# Substitutions in an antibody Fv against a Flavobacterium lipocalin-like protein

The target is a lipocalin-like domain-containing protein from Flavobacterium.

Target sequence: MSCSESDDNSSGSNSQLVNEVKTLMASGNWRVSNYFDDVNETSNYQNFVFRFNPAVNSVSVTGGNITASGTFSVVDSASNDDSISLDADFNLNFSLPAPASLIELSDDWDILSYNNNEVNLIDVSGGNGGTDLLTFTRIP

Starting Fv, numbered sequentially along each chain: VH: EVQLEESGGGLVTPGGSLRLSCAASGYTSGDPFMSWVRQTPEKRLEWVAFIIAGFNFTSYPDTVKGRFTISRDDAKNTLYLQMSSLQSEDTAMYYCTRGRSISFQYWGRGTTLTVSS VL: QAVVTQESALTTSPGETVTLTCRSSTGAITDGHYPNWVQEKPDHLFTGLIGAKNNRLAGVPVRFSGSLIGGKAALTITGAQTEDEAIYFCALAVLRIWVFGGGTKLTVL

Structure prediction before any mutation:
Amino acid sequence: MSCSESDDNSSGSNSQLVNEVKTLMASGNWRVSNYFDDVNETSNYQNFVFRFNPAVNSVSVTGGNITASGTFSVVDSASNDDSISLDADFNLNFSLPAPASLIELSDDWDILSYNNNEVNLIDVSGGNGGTDLLTFTRIP
Amino acid sequence: EVQLEESGGGLVTPGGSLRLSCAASGYTSGDPFMSWVRQTPEKRLEWVAFIIAGFNFTSYPDTVKGRFTISRDDAKNTLYLQMSSLQSEDTAMYYCTRGRSISFQYWGRGTTLTVSS
Amino acid sequence: QAVVTQESALTTSPGETVTLTCRSSTGAITDGHYPNWVQEKPDHLFTGLIGAKNNRLAGVPVRFSGSLIGGKAALTITGAQTEDEAIYFCALAVLRIWVFGGGTKLTVL
């Protein structure tokens, strides 16, 4: 009956995915091109520019009259159970004094897909929850 | 109340093409998970296409990949399935679905596709 | 490709609690497979009951609940009604595709 909740056998494939996403986010500037939380709220983010630093687990944001910072990481999913999404989590955390709109993005996001210019994230809430969608797009 | 209505089904010879449409009415804001599901003559349900609104993300099983394309027109609140290179195995009743979460919450009444010579 | 397996038929009586199960050939079912439950009534009337993370969908009677039990997805009808006689399908997201089970015909006598 007593079984481990996780396997010790981490594979190189998950390490490669995590490193690929970290490398992707570490270069360039990023914007929110889609945010859906019951309704489309993308316009709340249209002036924000995100810069990620995975080496120190941080993210900085500038836009309008604000400068804010938070934490960012990409980690191996503890279980291999996300069958629509990839087996890595994209974690964001913003807290006061960051604006409420940035605090709203705080979550352990599942990575649905990515390419050189775009990362699509999904979060399904338990219980009575809905599904949140978030896209970061590279600013040329 | 959300209602979905499929159209465009019919009789097609093998190798033919057809486009299905699914019009939605009622309040559908916040229903980003959209799909096409078919019921075969053997009464099995088979998923054939999935799209998440607002993403450039679509997904298909290998049985239809390369032959079927799901798309949407937000201004018309309409979901499409473009089908080509049709085979007899594609004969089925085709349903569109929509859901607020990852779900097959709302279904239309279906449209029939028959592929035969 | 994964095979999703359900009981072919179950019989219950009004007022009884009945549980339908769904299993995957790939192993234990988790929330990450987004188990869904769908009801088909005569004349091809399909309605979603349970969505991802066992969420009861809007308008679905509270007697329907979804859960994970012993590595299977389960649909429980607590206090079955005669109108619950229907075919019930489960669907799982496995390896980035959706797979439906064969359906369970529930008879309520």

All structures and outcomes here come from a computational prediction of the interface, and none is an experimental measurement.

## VH Arg100→Lys

VH Arg100, in CDR-H3, forms a salt bridge with target Asp38. With lysine there, the mutant ranks about level with the starting design, which remains the template.

Lysine keeps the salt bridge, so either cation appears to serve. Elsewhere, VL His33 picks up target Asp81, while VL Asn55 loses its hydrogen bonds to the target backbone.

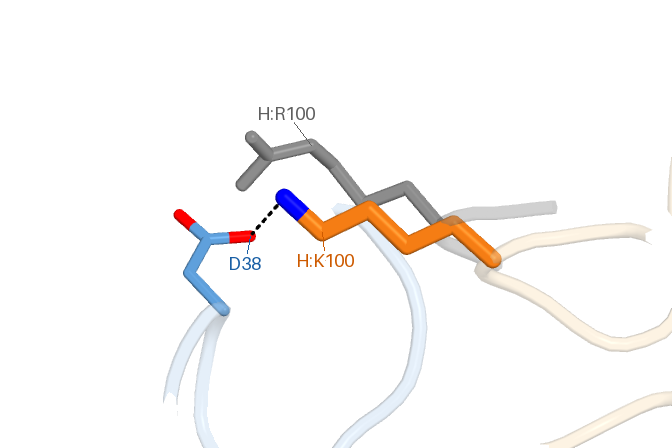
VH Arg100→Lys beside target Asp38, with the old side chain in gray, the new one in orange and target residues in blue. Here and below, any dashes link polar atoms that lie close in one sampled model; a bond that most other predictions lack is treated as absent in the text.

## VH Ala53→Tyr

VH Ala53, in CDR-H2, only grazes target Leu133. Predicted affinity is essentially unchanged with tyrosine, and alanine stays.

The ring makes no more of Leu133 than the methyl group does. The extra bulk seems tolerated without finding a surface to cover.

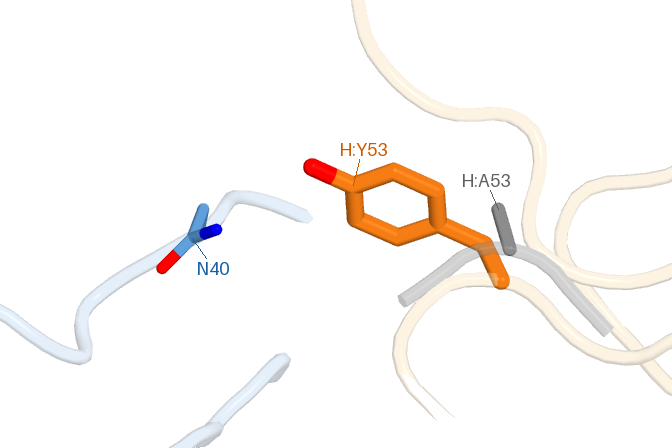
VH Ala53→Tyr, shown with target Asn40.

## VH Gly30→Ala

In CDR-H1, VH Gly30 lies at the fringe of target Phe36 and Asp38. The alanine mutant is equivalent by the score and is not kept.

Both contacts remain marginal. Nearby, VH Ser101 gains a hydrogen bond to the backbone of target Gly129 as VL Asn55 loses its own, with no evident net benefit.

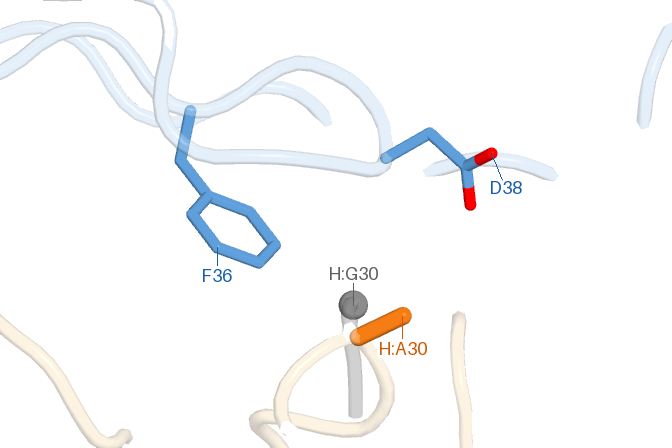
VH Gly30→Ala near target Phe36 and Asp38.

## VL Leu95→Gly

VL Leu95, in CDR-L3, makes only glancing contact with target Ser83. Removing the side chain is predicted to improve binding, and this mutant becomes the template.

Glycine hardly engages Ser83 either, but VL Tyr34 now hydrogen-bonds to target Asp82 and rests against it. Meanwhile, VH Ile102 loses target Ile122, and VL Asn55 loses its hydrogen bonds to the target backbone. The benefit is probably indirect: shedding the leucine may let the neighboring loops settle differently.

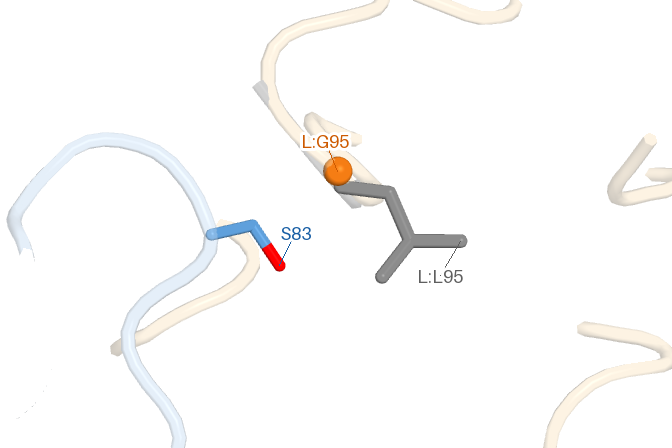
VL Leu95→Gly next to target Ser83.

## VH Ile52→Phe

VH Ile52, in CDR-H2, sits against target Leu133. The phenylalanine mutant ranks alongside the template, so it is not adopted.

The ring reaches target Ile84, Leu112 and Ile122, and VH Phe50 also meets Ile84. However, both VH position 52 and VH Pro32 give up Leu133. New hydrophobic contact on one side may simply offset the loss on the other.

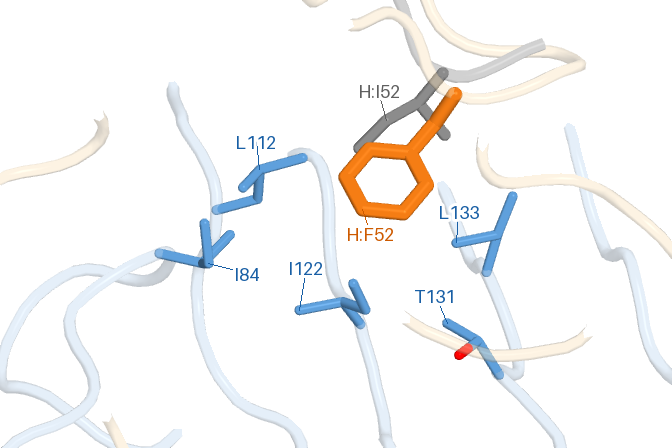
VH Ile52→Phe among target Ile84, Leu112, Ile122 and Leu133.

## VL Gly32→Lys

VL Gly32, in CDR-L1, shares a main-chain hydrogen bond with target Ser83. Lysine makes no appreciable difference to predicted affinity, and glycine is retained.

The mutant still bonds to Ser83 and adds salt bridges to target Asp89 and Asp110. VL Tyr34, though, trades its contacts with target Asp82 and Val124 for a hydrogen bond to Ser85. That exchange, together with the cost of desolvating charges, could cancel the gain.

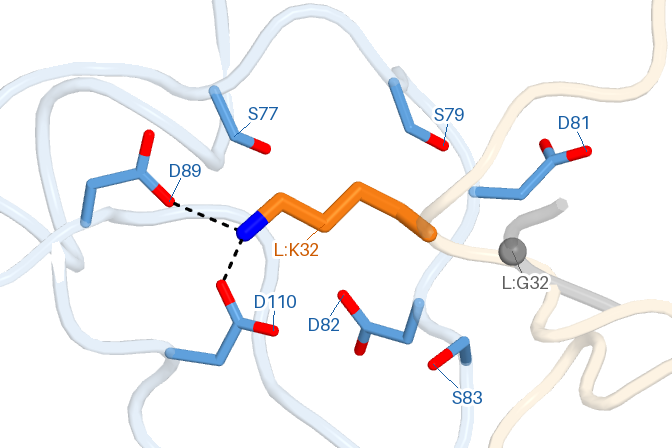
VL Gly32→Lys with target Asp82, Ser83, Asp89 and Asp110.

## VL Gly95→Asp

The newly installed VL Gly95 just brushes target Ser83. Aspartate ties with it by the score, so the template keeps glycine.

The contacts do not change. This suggests that the earlier gain owes more to removing leucine than to any flexibility unique to glycine.

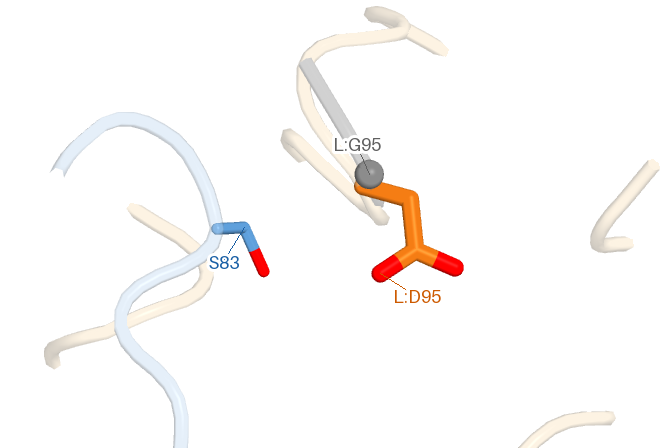
VL Gly95→Asp next to target Ser83.

## VL Arg96→Thr

VL Arg96, in CDR-L3, pairs its backbone with that of target Ser83 and also hydrogen-bonds to the backbones of target Ile84 and Leu112. The threonine mutant ranks far worse and is discarded.

No reliable binding pose emerges, so there are no new contacts to read. Arginine's long reach and multiple donors probably tie two separate stretches of the target to the antibody, a job that short, branched threonine is unlikely to manage.

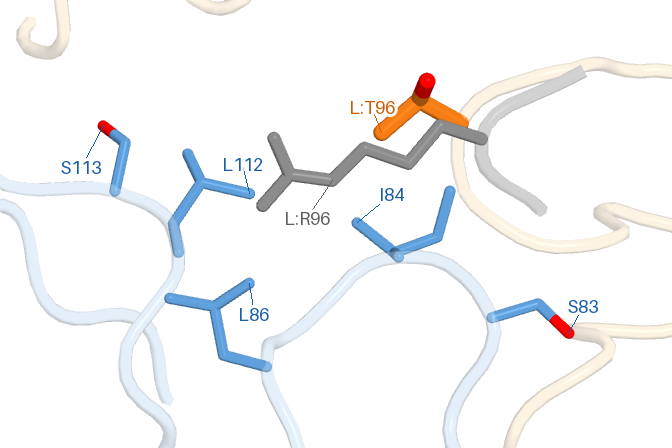
VL Arg96→Thr overlaid on the template's pose, with target Ser83, Ile84 and Leu112.

## VH Gly30→Lys + VL Tyr34→Gln

VH Gly30 is barely in reach of target Phe36 and Asp38. VL Tyr34, in CDR-L1, hydrogen-bonds to target Asp82 and lies against Asp82, Ile84 and Val124. Together, the substitutions are predicted to impair binding, and neither is carried forward.

The mutant cannot be placed on the target with confidence. Losing the aromatic ring is a plausible cause, since glutamine offers much less hydrophobic surface. Neither substitution is tested alone, however, and tolerance of alanine at VH position 30 does not clear lysine.

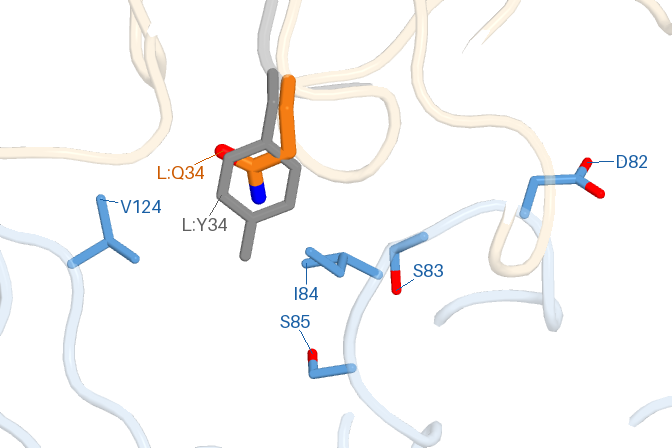
VL Tyr34→Gln with target Asp82, Ile84 and Val124.

## VH Phe55→Met

VH Phe55, in CDR-H2, covers target strand residues Leu112, Asn120, Leu121 and Leu133. Predicted affinity is higher with methionine, which joins the template.

Methionine holds all of these except Leu121. In addition, VH Asn56 gains a hydrogen bond to target Glu118, and VH Ile102 regains target Ile122. A flexible hydrophobic chain may fit this surface more easily than a rigid ring, letting its neighbors approach.

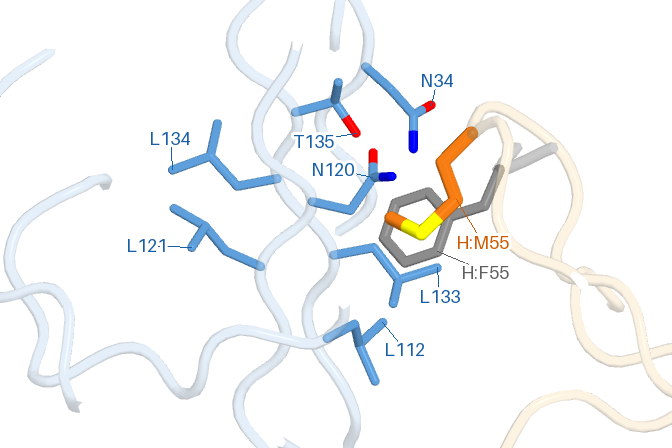
VH Phe55→Met against target Leu112, Asn120, Leu121 and Leu133.

## VL Ala52→Ser

VL Ala52, in CDR-L2, scarcely contacts target Gly129. The serine mutant is superior by the score and takes over as the template.

Serine sits against Gly129 and hydrogen-bonds to its backbone. A glycine-rich loop offers mostly main-chain groups, so a small hydroxyl is probably a natural partner.

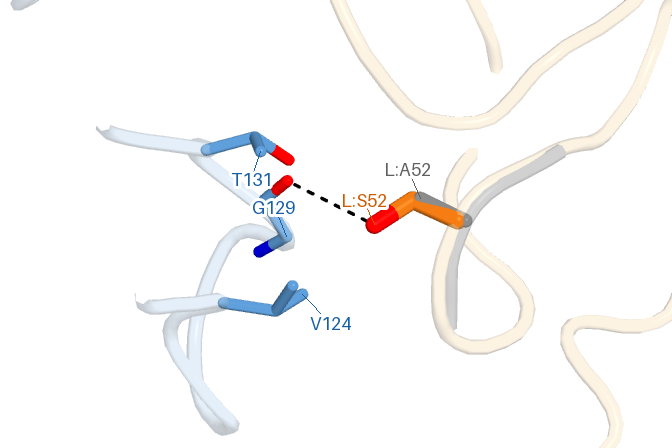
VL Ala52→Ser near target Val124, Gly129 and Thr131.

## VH Phe33→Tyr

VH Phe33, in CDR-H1, contacts target Ile122, Thr131 and Leu133. With tyrosine, predicted affinity is lower, so phenylalanine stays.

The ring keeps Thr131 and Leu133 but loses Ile122, and its hydroxyl makes no hydrogen bond to the target. A polar tip may be unwelcome on this largely hydrophobic patch. A new bond from the VH Gly54 backbone to target Asn34 evidently does not compensate.

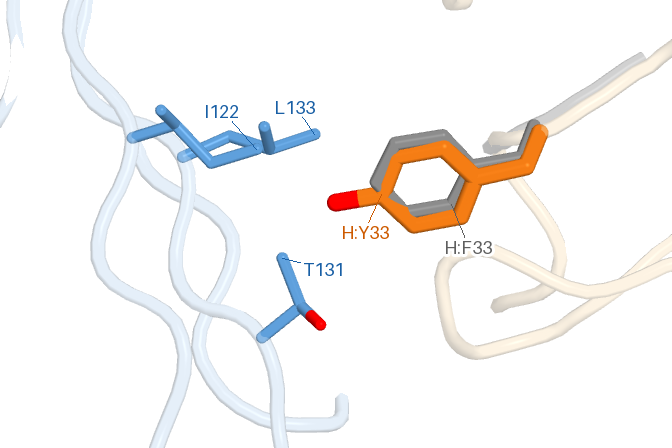
VH Phe33→Tyr with target Ile122, Thr131 and Leu133.

## VH Arg100→Lys on the updated template

VH Arg100 still forms its salt bridge with target Asp38. Lysine again leaves the ranking about where it was, and arginine is retained.

This time lysine leans on target Phe36 and hydrogen-bonds to the Asp38 backbone in place of the salt bridge. The position seems able to use either arrangement.

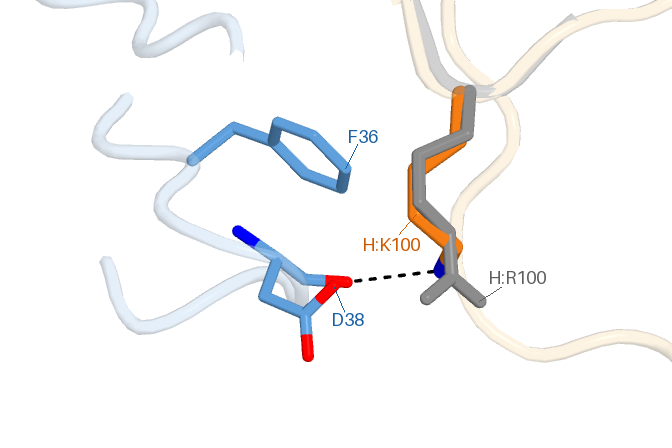
VH Arg100→Lys beside target Phe36 and Asp38.

## VH Pro32→Ile + VH Ile52→Phe

VH Pro32, in CDR-H1, touches target Phe36 and Leu133, and VH Ile52 also touches Leu133. The double mutant ranks better, and both substitutions are kept.

VH Ile32 holds proline's contacts and adds target Thr131. VH Phe52 spans target Ile84, Leu112 and Ile122, now without surrendering Leu133. The backbones of VH Ala53 and Gly54 bond to target Asn34, and Ala53 meets Phe36, although VH Phe33 loses its packing.

VH Phe52 alone is neutral on an earlier template, so the pair may cooperate. But Ile32 is never tested alone and the template has since changed, so the credit cannot be divided.

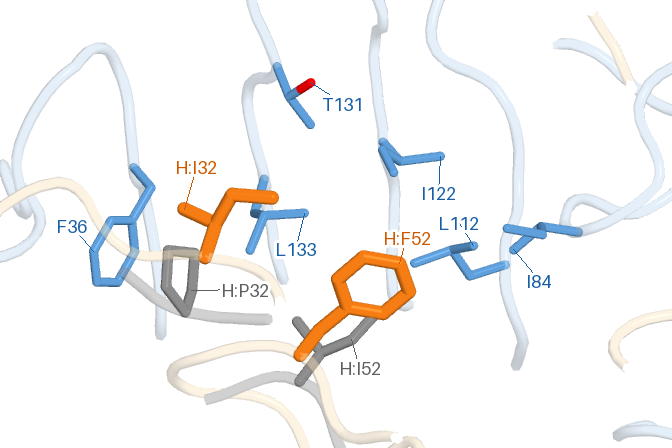
VH Pro32→Ile + VH Ile52→Phe among target Phe36, Ile84, Leu112, Ile122, Thr131 and Leu133.

## The resulting design

This last mutant is the best overall and ranks far better than the start, with a confidently predicted interface. It carries VH Pro32→Ile + VH Ile52→Phe + VH Phe55→Met + VL Ala52→Ser + VL Leu95→Gly.

Final sequence: VH: EVQLEESGGGLVTPGGSLRLSCAASGYTSGDIFMSWVRQTPEKRLEWVAFIFAGMNFTSYPDTVKGRFTISRDDAKNTLYLQMSSLQSEDTAMYYCTRGRSISFQYWGRGTTLTVSS VL: QAVVTQESALTTSPGETVTLTCRSSTGAITDGHYPNWVQEKPDHLFTGLIGSKNNRLAGVPVRFSGSLIGGKAALTITGAQTEDEAIYFCALAVGRIWVFGGGTKLTVL

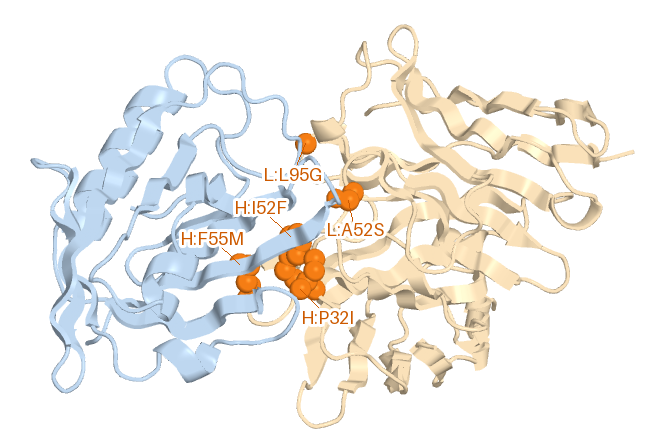
The final complex, with the target in pale blue, the Fv in pale orange and the substituted side chains as orange spheres.

## What this target wants

The predictions favor hydrophobic coverage of the target's strand residues Phe36, Leu112, Ile122 and Leu133. VH Ile32 and Phe52, taken together, supply it alongside Phe57 and a flexible methionine at VH position 55.

Along the target's loops, they favor hydrogen bonds to the backbone: VL Arg96 around Ser83 and Ile84, also reaching strand residue Leu112, and VL Ser52 at Gly129. VL Tyr34, over target Asp82, Ile84 and Val124, looks worth keeping, though the evidence comes from a double mutant. VL position 95 does better with glycine or aspartate than with leucine, while VH position 100 accepts arginine or lysine near target Asp38.

The predictions argue most strongly against threonine at VL position 96, and also against tyrosine at VH position 33 and the pairing of VH Lys30 with VL Gln34. Extra bulk at VH position 53 and extra salt bridges from VL position 32 bring no predicted gain.